A minibinder against a Shewanella ketosteroid isomerase family protein

A phenylalanine on a β-strand stood out among the largely polar and charged residues of this site. It belonged to a ketosteroid isomerase family protein from Shewanella, the target of a 93-residue helical minibinder.

Target sequence: MKNYGFFSILLSILFMNSYSVIADESDTDKLRQLCVDYYTAALNNDLDEVIKFYRMDKAKYPEKQWESGKKSIQKQLDKLTAKVVKYGRPELKVGDVDHNTRDKSGEKRGLINTHTVNIDLDFSQINRNSFCNFGYREASKEWVIYNAP

Starting binder sequence: MTKEEKIKKIEELIKEIEEIEKPEDALDGAVQSIISILSKEKNEELKQLRNDIYDAVIDFRESEISDEKIKLALIKIALTKILKEIIELLKKL

Co-folded model of the target and the binder:
């Protein structure tokens, strides 16, 4: 049974009334929604919105690397939205969330608790199997996409 | 897709990668093919190898090597090695 409203765990009880909002009963539901939001932005070819999911600290990158990364993501968005032109907008079918016991890619980026959200982009004539790789950034207390094809 | 079909597609992909002359478009296609083949795999080693593909592509994109021919050769070697490891693992499963 789902309680998205005001259900909260004991630590929050001092600040909540008796019908407390459930702050996402598990990280898996939150990650599913973030992956749907990511691909929704990607299918709109919205580079500015897509980049936000990567939570990149621009100050950590030389300007040249930052611009190169944006160009690479833009190319991916262009290829994805070319499929939208050809086949129509797909249905997003989000699936299982797998907790990764170890992921060198996430570790190299300083991310912990990595997960993979499986998501299919179901176009009218083709189905594209995809995913979002998330890791948690302790310093900013936020989930970060580090791979999403 | 059966295990055998996945192996066959990956073998074809290795051949395509070896023949790449212009990296950017062909590499994106290759990466997307691997994602499609392995997207629902639950095996931890396969998931790690899939992520190693992403690492290799990220390293290629962030590389400061100015010689594009060398850069291309390095990504071909990296991807081919990982793909061969994926094939060997699939044969064991």
């Amino acid at each position: 049974m789902k309680n998205y409203g005001f259900f909260s765990i004991l630590l929050s009880i001092l600040f909540m009334n008796s019908y407390s909002v459930i702050a996402d009963e598990s990280d898996t539901d939150k990650l599913r929604q973030l992956c749907v939001d990511y691909y929704t932005a990607a299918l709109n070819n919205d580079l500015d919105e897509v980049i936000k999911f990567y939570r990149m600290d621009k100050a950590k990158y030389p300007e040249k690397q930052w611009e190169s990364g944006k160009k690479s993501i833009q190319k991916q968005l262009d290829k994805l939205t070319a499929k939208v032109v050809k086949y129509g907008r797909p249905e997003l079918k989000v699936g299982d969330v797998d907790h990764n016991t170890r992921d060198k890619s996430g570790e190299k980026r300083g991310l912990i608790n990595t997960h993979t959200v499986n998501i299919d982009l179901d176009f009218s004539q083709i189905n594209r199997n995809s995913f979002c790789n998330f890791g948690y950034r302790e310093a900013s207390k936020e989930w970060v996409i580090y791979n999403a094809p | 897709m059966t295990k055998e079909e996945k192996i066959k597609k990956i073998e074809e992909l290795i051949k395509e990668i070896e023949e790449i002359e212009k990296p950017e478009d062909a590499l994106d296609g290759a990466v997307q093919s691997i994602i499609s083949i392995l997207s629902k795999e639950k095996n931890e080693e396969l998931k790690q190898l899939r992520n190693d593909i992403y690492d290799a592509v990220i390293d290629f994109r962030e590389s400061e090597i100015s010689d594009e021919k060398i850069k291309l050769a390095l990504i071909k070697i990296a991807l081919t090695k990982i793909l061969k490891e994926i094939i060997e693992l699939l044969k064991k499963l």

All structures and outcomes described here were predicted by computation and were not verified by measurement.

The starting binder faced the target with its second and third helices. Its Ile35, Arg50 and Tyr54 gathered around the phenylalanine, Phe131, while its Asp25 and Asp28 paired with target Lys79. The third helix also ran along the target segment from Asn100 to Arg109. Each design introduced one mutation into the parent, meaning the best design up to that point.

1. In silico, the affinity of the E64N design was on par with the parent's. Glu64, in a binder loop, had only grazed target Gln65, so its charge probably contributed little. The asparagine variant could not be placed on the target with confidence, and the parent was kept.

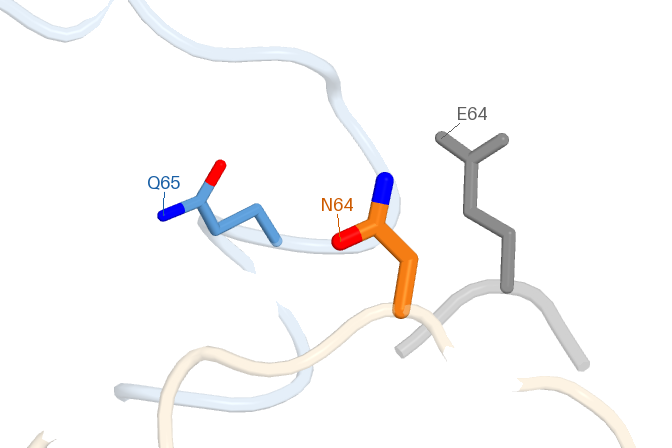
E64N beside target Gln65, with the old side chain in gray, the new one in orange and the target in blue. Dashes in these pictures mark polar contacts in a single prediction; the text counts only contacts that most of the models share.

2. For predicted binding, I17V was beneficial, and this design became the parent. Neither isoleucine nor the smaller valine made steady contact with the target from the first helix. Elsewhere, binder Gln48 gained packing against target Asp103. An adjustment within the helical bundle may have been responsible, but the contacts offered no direct explanation.

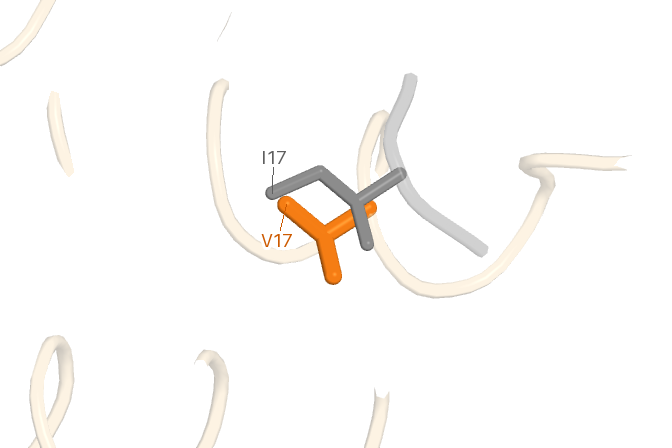
I17V, with no target residue near enough to be drawn.

3. Carrying E44S, the binder was predicted to bind far worse than the parent. Glu44, in the third helix, had rested against target Asn100 and hydrogen-bonded to the backbone of Thr101. The variant had no reliable pose, but serine was plausibly too short to reach this loop.

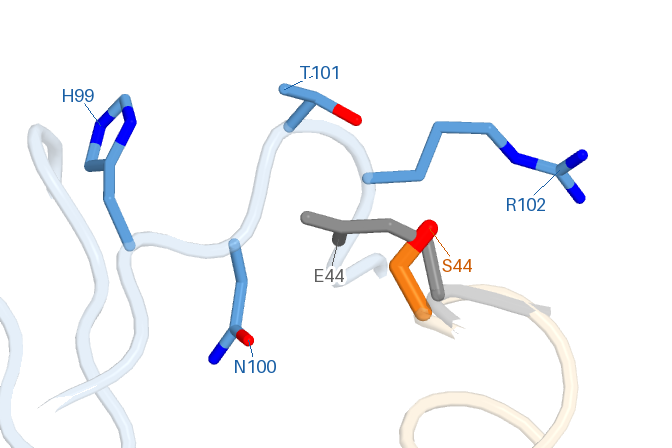
E44S laid onto the parent's pose, near target His99, Asn100, Thr101 and Arg102.

4. The computed affinity of the E64Q design declined relative to the parent's. Binder Glu64 had no persistent target contact in this parent, and the variant's placement was uncertain. Loss of charge alone seemed an unlikely cause, since asparagine had been tolerated here, and the result remained unexplained.

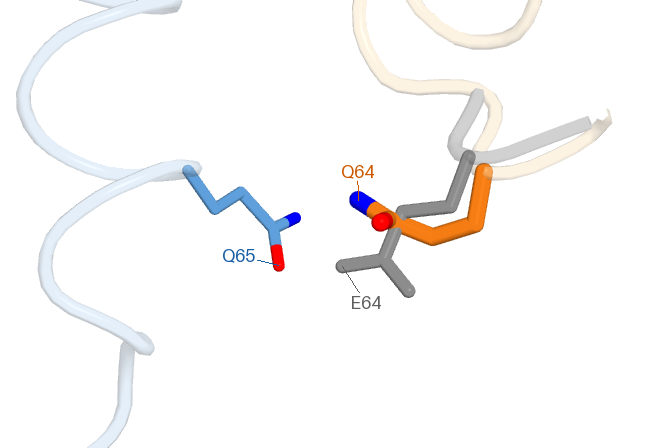
E64Q laid onto the parent's pose, near target Gln65.

5. As far as modelled binding went, Q48K was strongly detrimental. Gln48, in the third helix, had packed against target Asp103 and hydrogen-bonded to the backbone of Lys104. No dependable pose emerged with lysine, whose positive charge may have been unwelcome beside target Arg102 and Lys104, despite the aspartate between them.

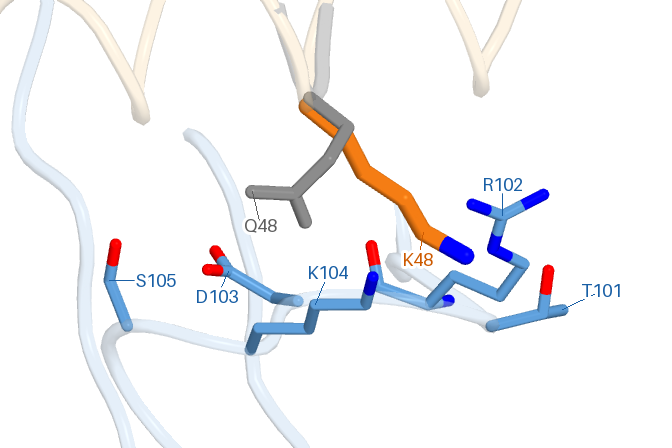
Q48K laid onto the parent's pose, along target residues Thr101 to Ser105.

6. With R50K, the binder was expected to bind far more weakly than the parent. Arg50, in the third helix, had lain against target Phe131. Lysine kept the charge, which suggested that arginine's reach or its flat guanidinium group, well suited to an aromatic neighbor, was what mattered. The variant's own contacts could not be established.

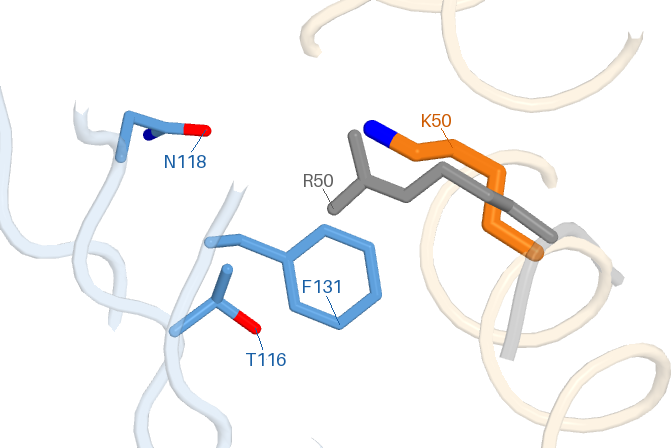
R50K laid onto the parent's pose, near target Thr116, Asn118 and Phe131.

7. In silico, the Q48L design roughly matched the parent in affinity, and it was not carried forward. Leucine gave up the hydrogen bond to the backbone of target Lys104 but still packed against Asp103 and also met Arg102. Binder Asp55 gained packing with target Ser105, while binder Lys42 lost its salt bridge to target Asp98. Set beside Q48K, this implied that the hydrogen bond was dispensable and that charge had been lysine's likelier problem.

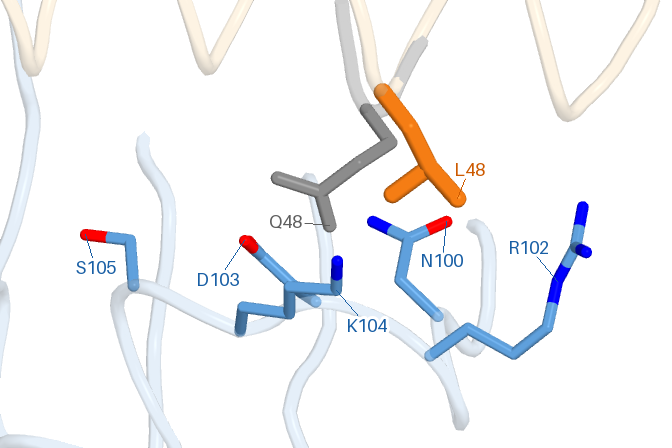
Q48L beside target Asn100 and residues Arg102 to Ser105.

8. The S36L mutation was highly detrimental to predicted binding. Ser36, in the second helix, had just brushed target Asn129. A bulky nonpolar group may have fitted poorly beside that amide, although the variant's pose was too uncertain to confirm this.

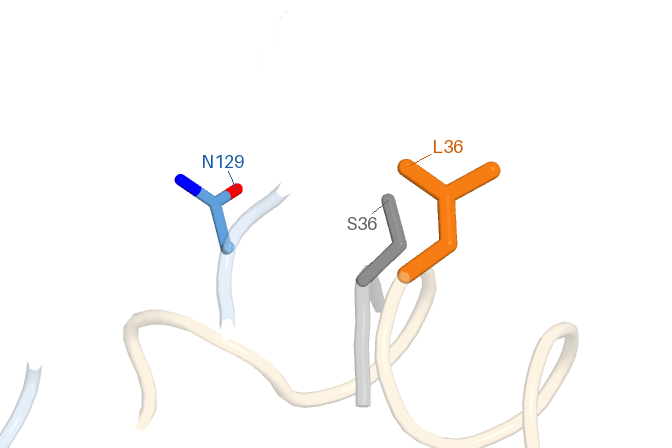
S36L beside target Asn129.

9. Carrying E24F, the binder was modelled as binding worse than the parent. Glu24, in the second helix, had been in glancing contact with target Lys75 and Lys79. The variant could not be positioned reliably, but phenylalanine presumably forfeited a loose electrostatic attraction to these lysines.

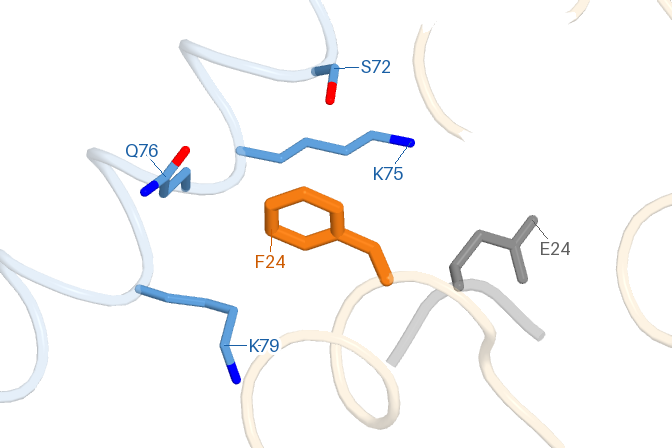
E24F near target Ser72, Lys75, Gln76 and Lys79.

10. The predicted affinity of the V31A design fell below the parent's. Val31, in the second helix, had only just reached target Pro149. Shortening it may have removed that contact or loosened local packing, though the alanine variant gave no trustworthy pose from which to judge.

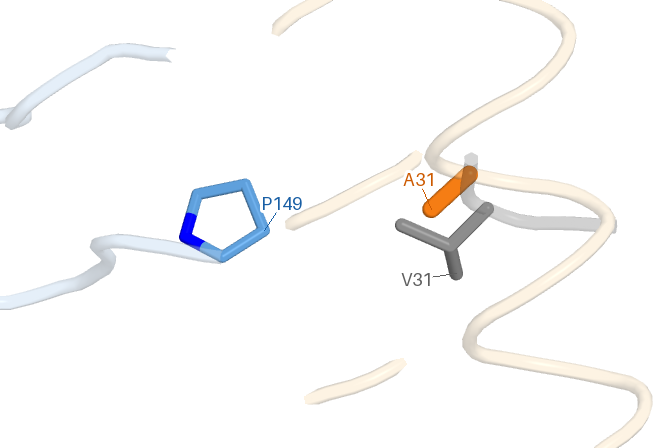
V31A beside target Pro149.

11. For computed binding, V31Q was beneficial, and it joined I17V in the parent. Where valine had grazed only target Pro149, glutamine lightly touched Phe131 and Asn147 as well, and the binder shifted on the target. Binder Lys47 now packed against target Asp98, binder Arg50 formed a salt bridge with the same aspartate, and binder Gln48 hydrogen-bonded to target Thr101. In exchange, the binder lost the packing of Gln32 on target Arg128 and of Ile35 on target Pro149, along with the salt bridge from Lys42 to target Asp98. The gain may have owed more to this new seating than to glutamine's own light contacts.

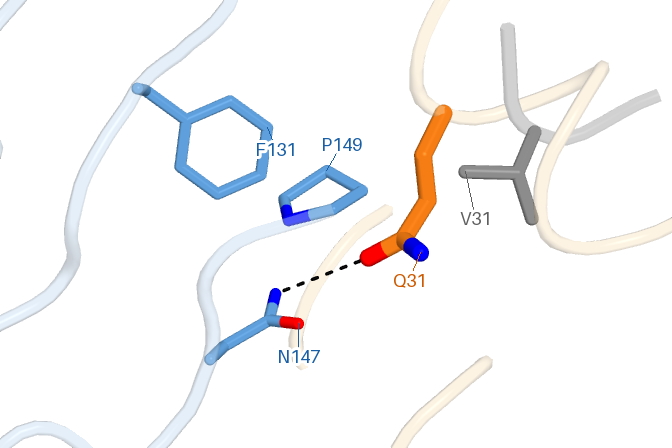
V31Q near target Phe131, Asn147 and Pro149.

12. With E62K, the binder was predicted to bind far worse than the parent. Glu62, in the third helix, had formed a salt bridge with target Arg109, whereas lysine merely skimmed target Gln65 in a shifted pose. The salt bridges from binder Arg50 to target Asp98 and from binder Asp52 to target Arg102 disappeared, as did the hydrogen bond from binder Gln48 to target Thr101. Binder Gln32 regained packing on target Arg128, and binder Asn51 gained hydrogen bonds to target Asp103 and Asn133, evidently too little to compensate. Reversing one charge appeared to have unsettled pairings along the helix.

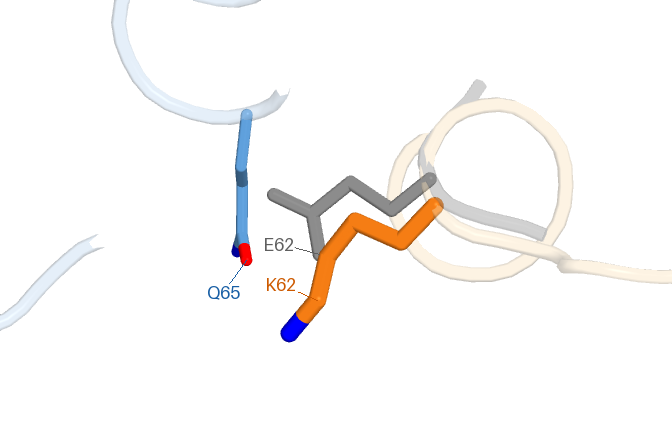
E62K near target Gln65, with the parent laid onto the variant's pose.

13. In silico, the affinity of the Q31K design dropped far below the parent's. Binder Gln31 had sat at the edge of target Phe131, Asn147 and Pro149, and the lysine variant found no convincing pose. None of those neighbors offered a countercharge, so length probably helped here only in a neutral side chain.

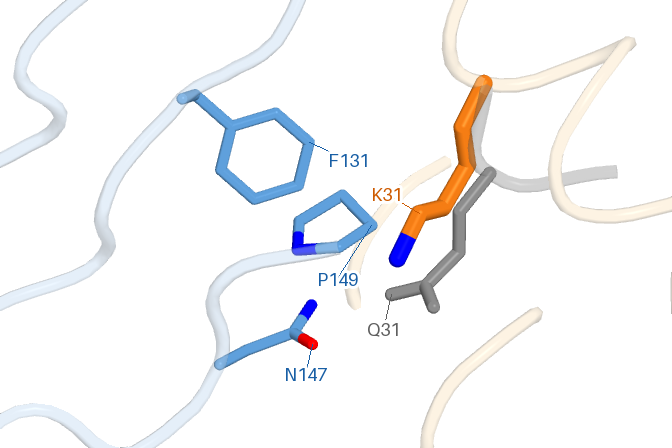
Q31K near target Phe131, Asn147 and Pro149.

14. As far as predicted binding went, D55G was strongly beneficial, and this design became the parent. Asp55, in the third helix, had packed against target Lys104 and hydrogen-bonded to Ser105 and to the backbone of both residues, but it had also lain close to the like-charged target Asp103. Glycine kept only a faint contact with Ser105. Binder Asn51 gained a hydrogen bond to target Asp103, while target Arg128 gained a salt bridge from binder Asp28 and packing from binder Gln32. Binder Gln48 lost its hydrogen bond to target Thr101, and binder Ile58 its packing on target Ser105 and Tyr146. Relief of repulsion or crowding plausibly outweighed both the lost contacts and glycine's usual cost in a helix.

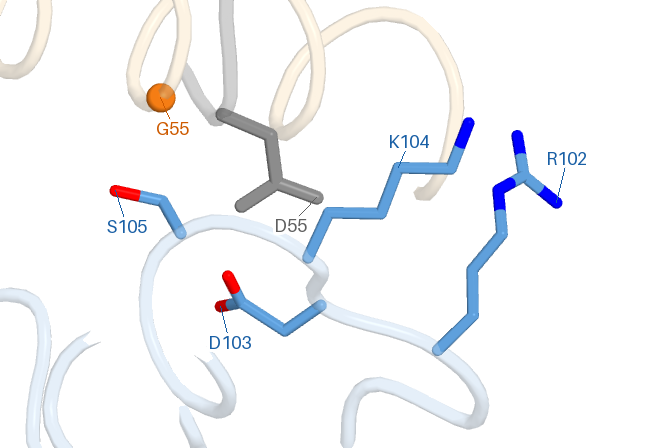
D55G beside target Arg102, Asp103, Lys104 and Ser105.

15. Carrying I35A, the binder was expected to bind much like the parent, which was retained. Ile35, in the second helix, had packed against target Asn129 and Phe131, and alanine kept only the former. Gains elsewhere may have offset the loss: binder Glu24 formed a salt bridge with target Lys79, binder Ser36 hydrogen-bonded to target Asn129, and binder Ile58 leaned on target Arg109.

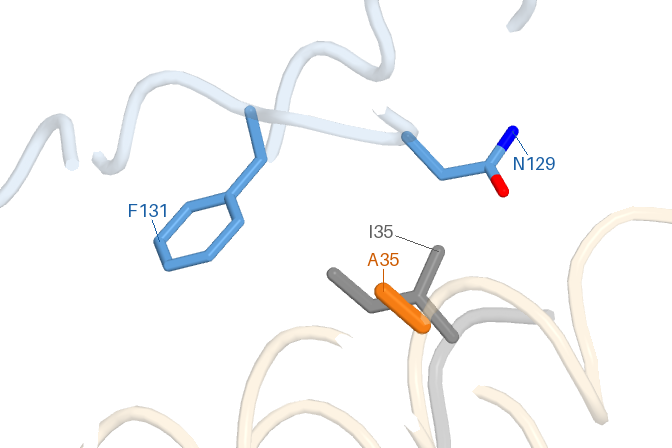
I35A beside target Asn129 and Phe131.

16. The computed affinity of the E64D design was about level with the parent's, and the mutation was not kept. Glu64 had made marginal contact with target Lys64 from the binder loop, while the shorter aspartate made no lasting contact. Binder Glu24 gained a salt bridge to target Lys79, with no clear net benefit.

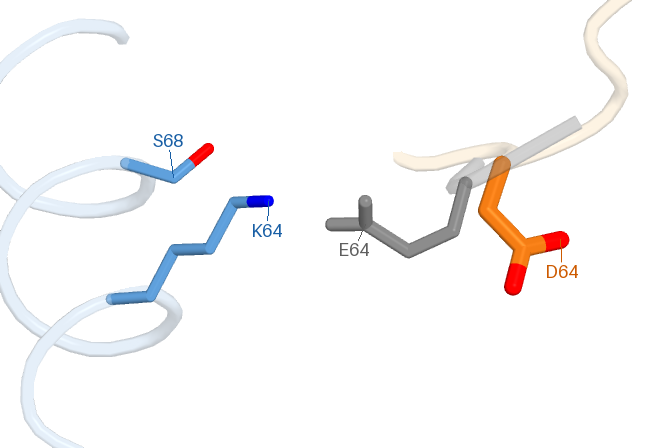
E64D near target Lys64 and Ser68.

The best design overall was design 14, which combined I17V, V31Q and D55G. It was predicted to bind far better than the starting binder, and its interface was modelled with confidence.

Final binder sequence: MTKEEKIKKIEELIKEVEEIEKPEDALDGAQQSIISILSKEKNEELKQLRNDIYGAVIDFRESEISDEKIKLALIKIALTKILKEIIELLKKL

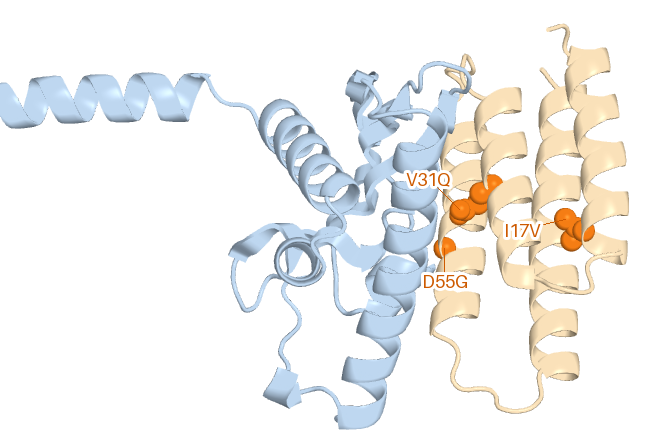
The final complex, with the target in pale blue, the binder in pale orange and the side chains that differ from the start as orange spheres.

The predictions favored a binder that packed around target Phe131 and matched the surrounding charges. Binder Gln31, Ile35 and Tyr54 supplied that packing, and Ile58 rested on target Asn147. Position 31 did best with a long, neutral, polar side chain, whereas position 35 tolerated alanine. Acidic binder residues 25 and 28 paired with target Lys79 and Arg128 respectively, 45 and 52 with Arg102, and 59 and 62 with Arg109, though of these only position 62 was mutated. Binder Lys47 and Arg50 paired with target Asp98, and binder Asn51 hydrogen-bonded to target Asp103, Thr116 and Asn133.

Elsewhere on the binder, the predictions favored glutamate at 24 and 44, serine at 36, an uncharged glutamine or leucine at 48, glycine over aspartate at 55 and, away from the interface, valine at 17. They argued against lysine at 31, 48, 50 or 62, shortened side chains at 31 or 44, bulky nonpolar groups at 24 or 36, and a carboxylate close to target Asp103, even one that made hydrogen bonds.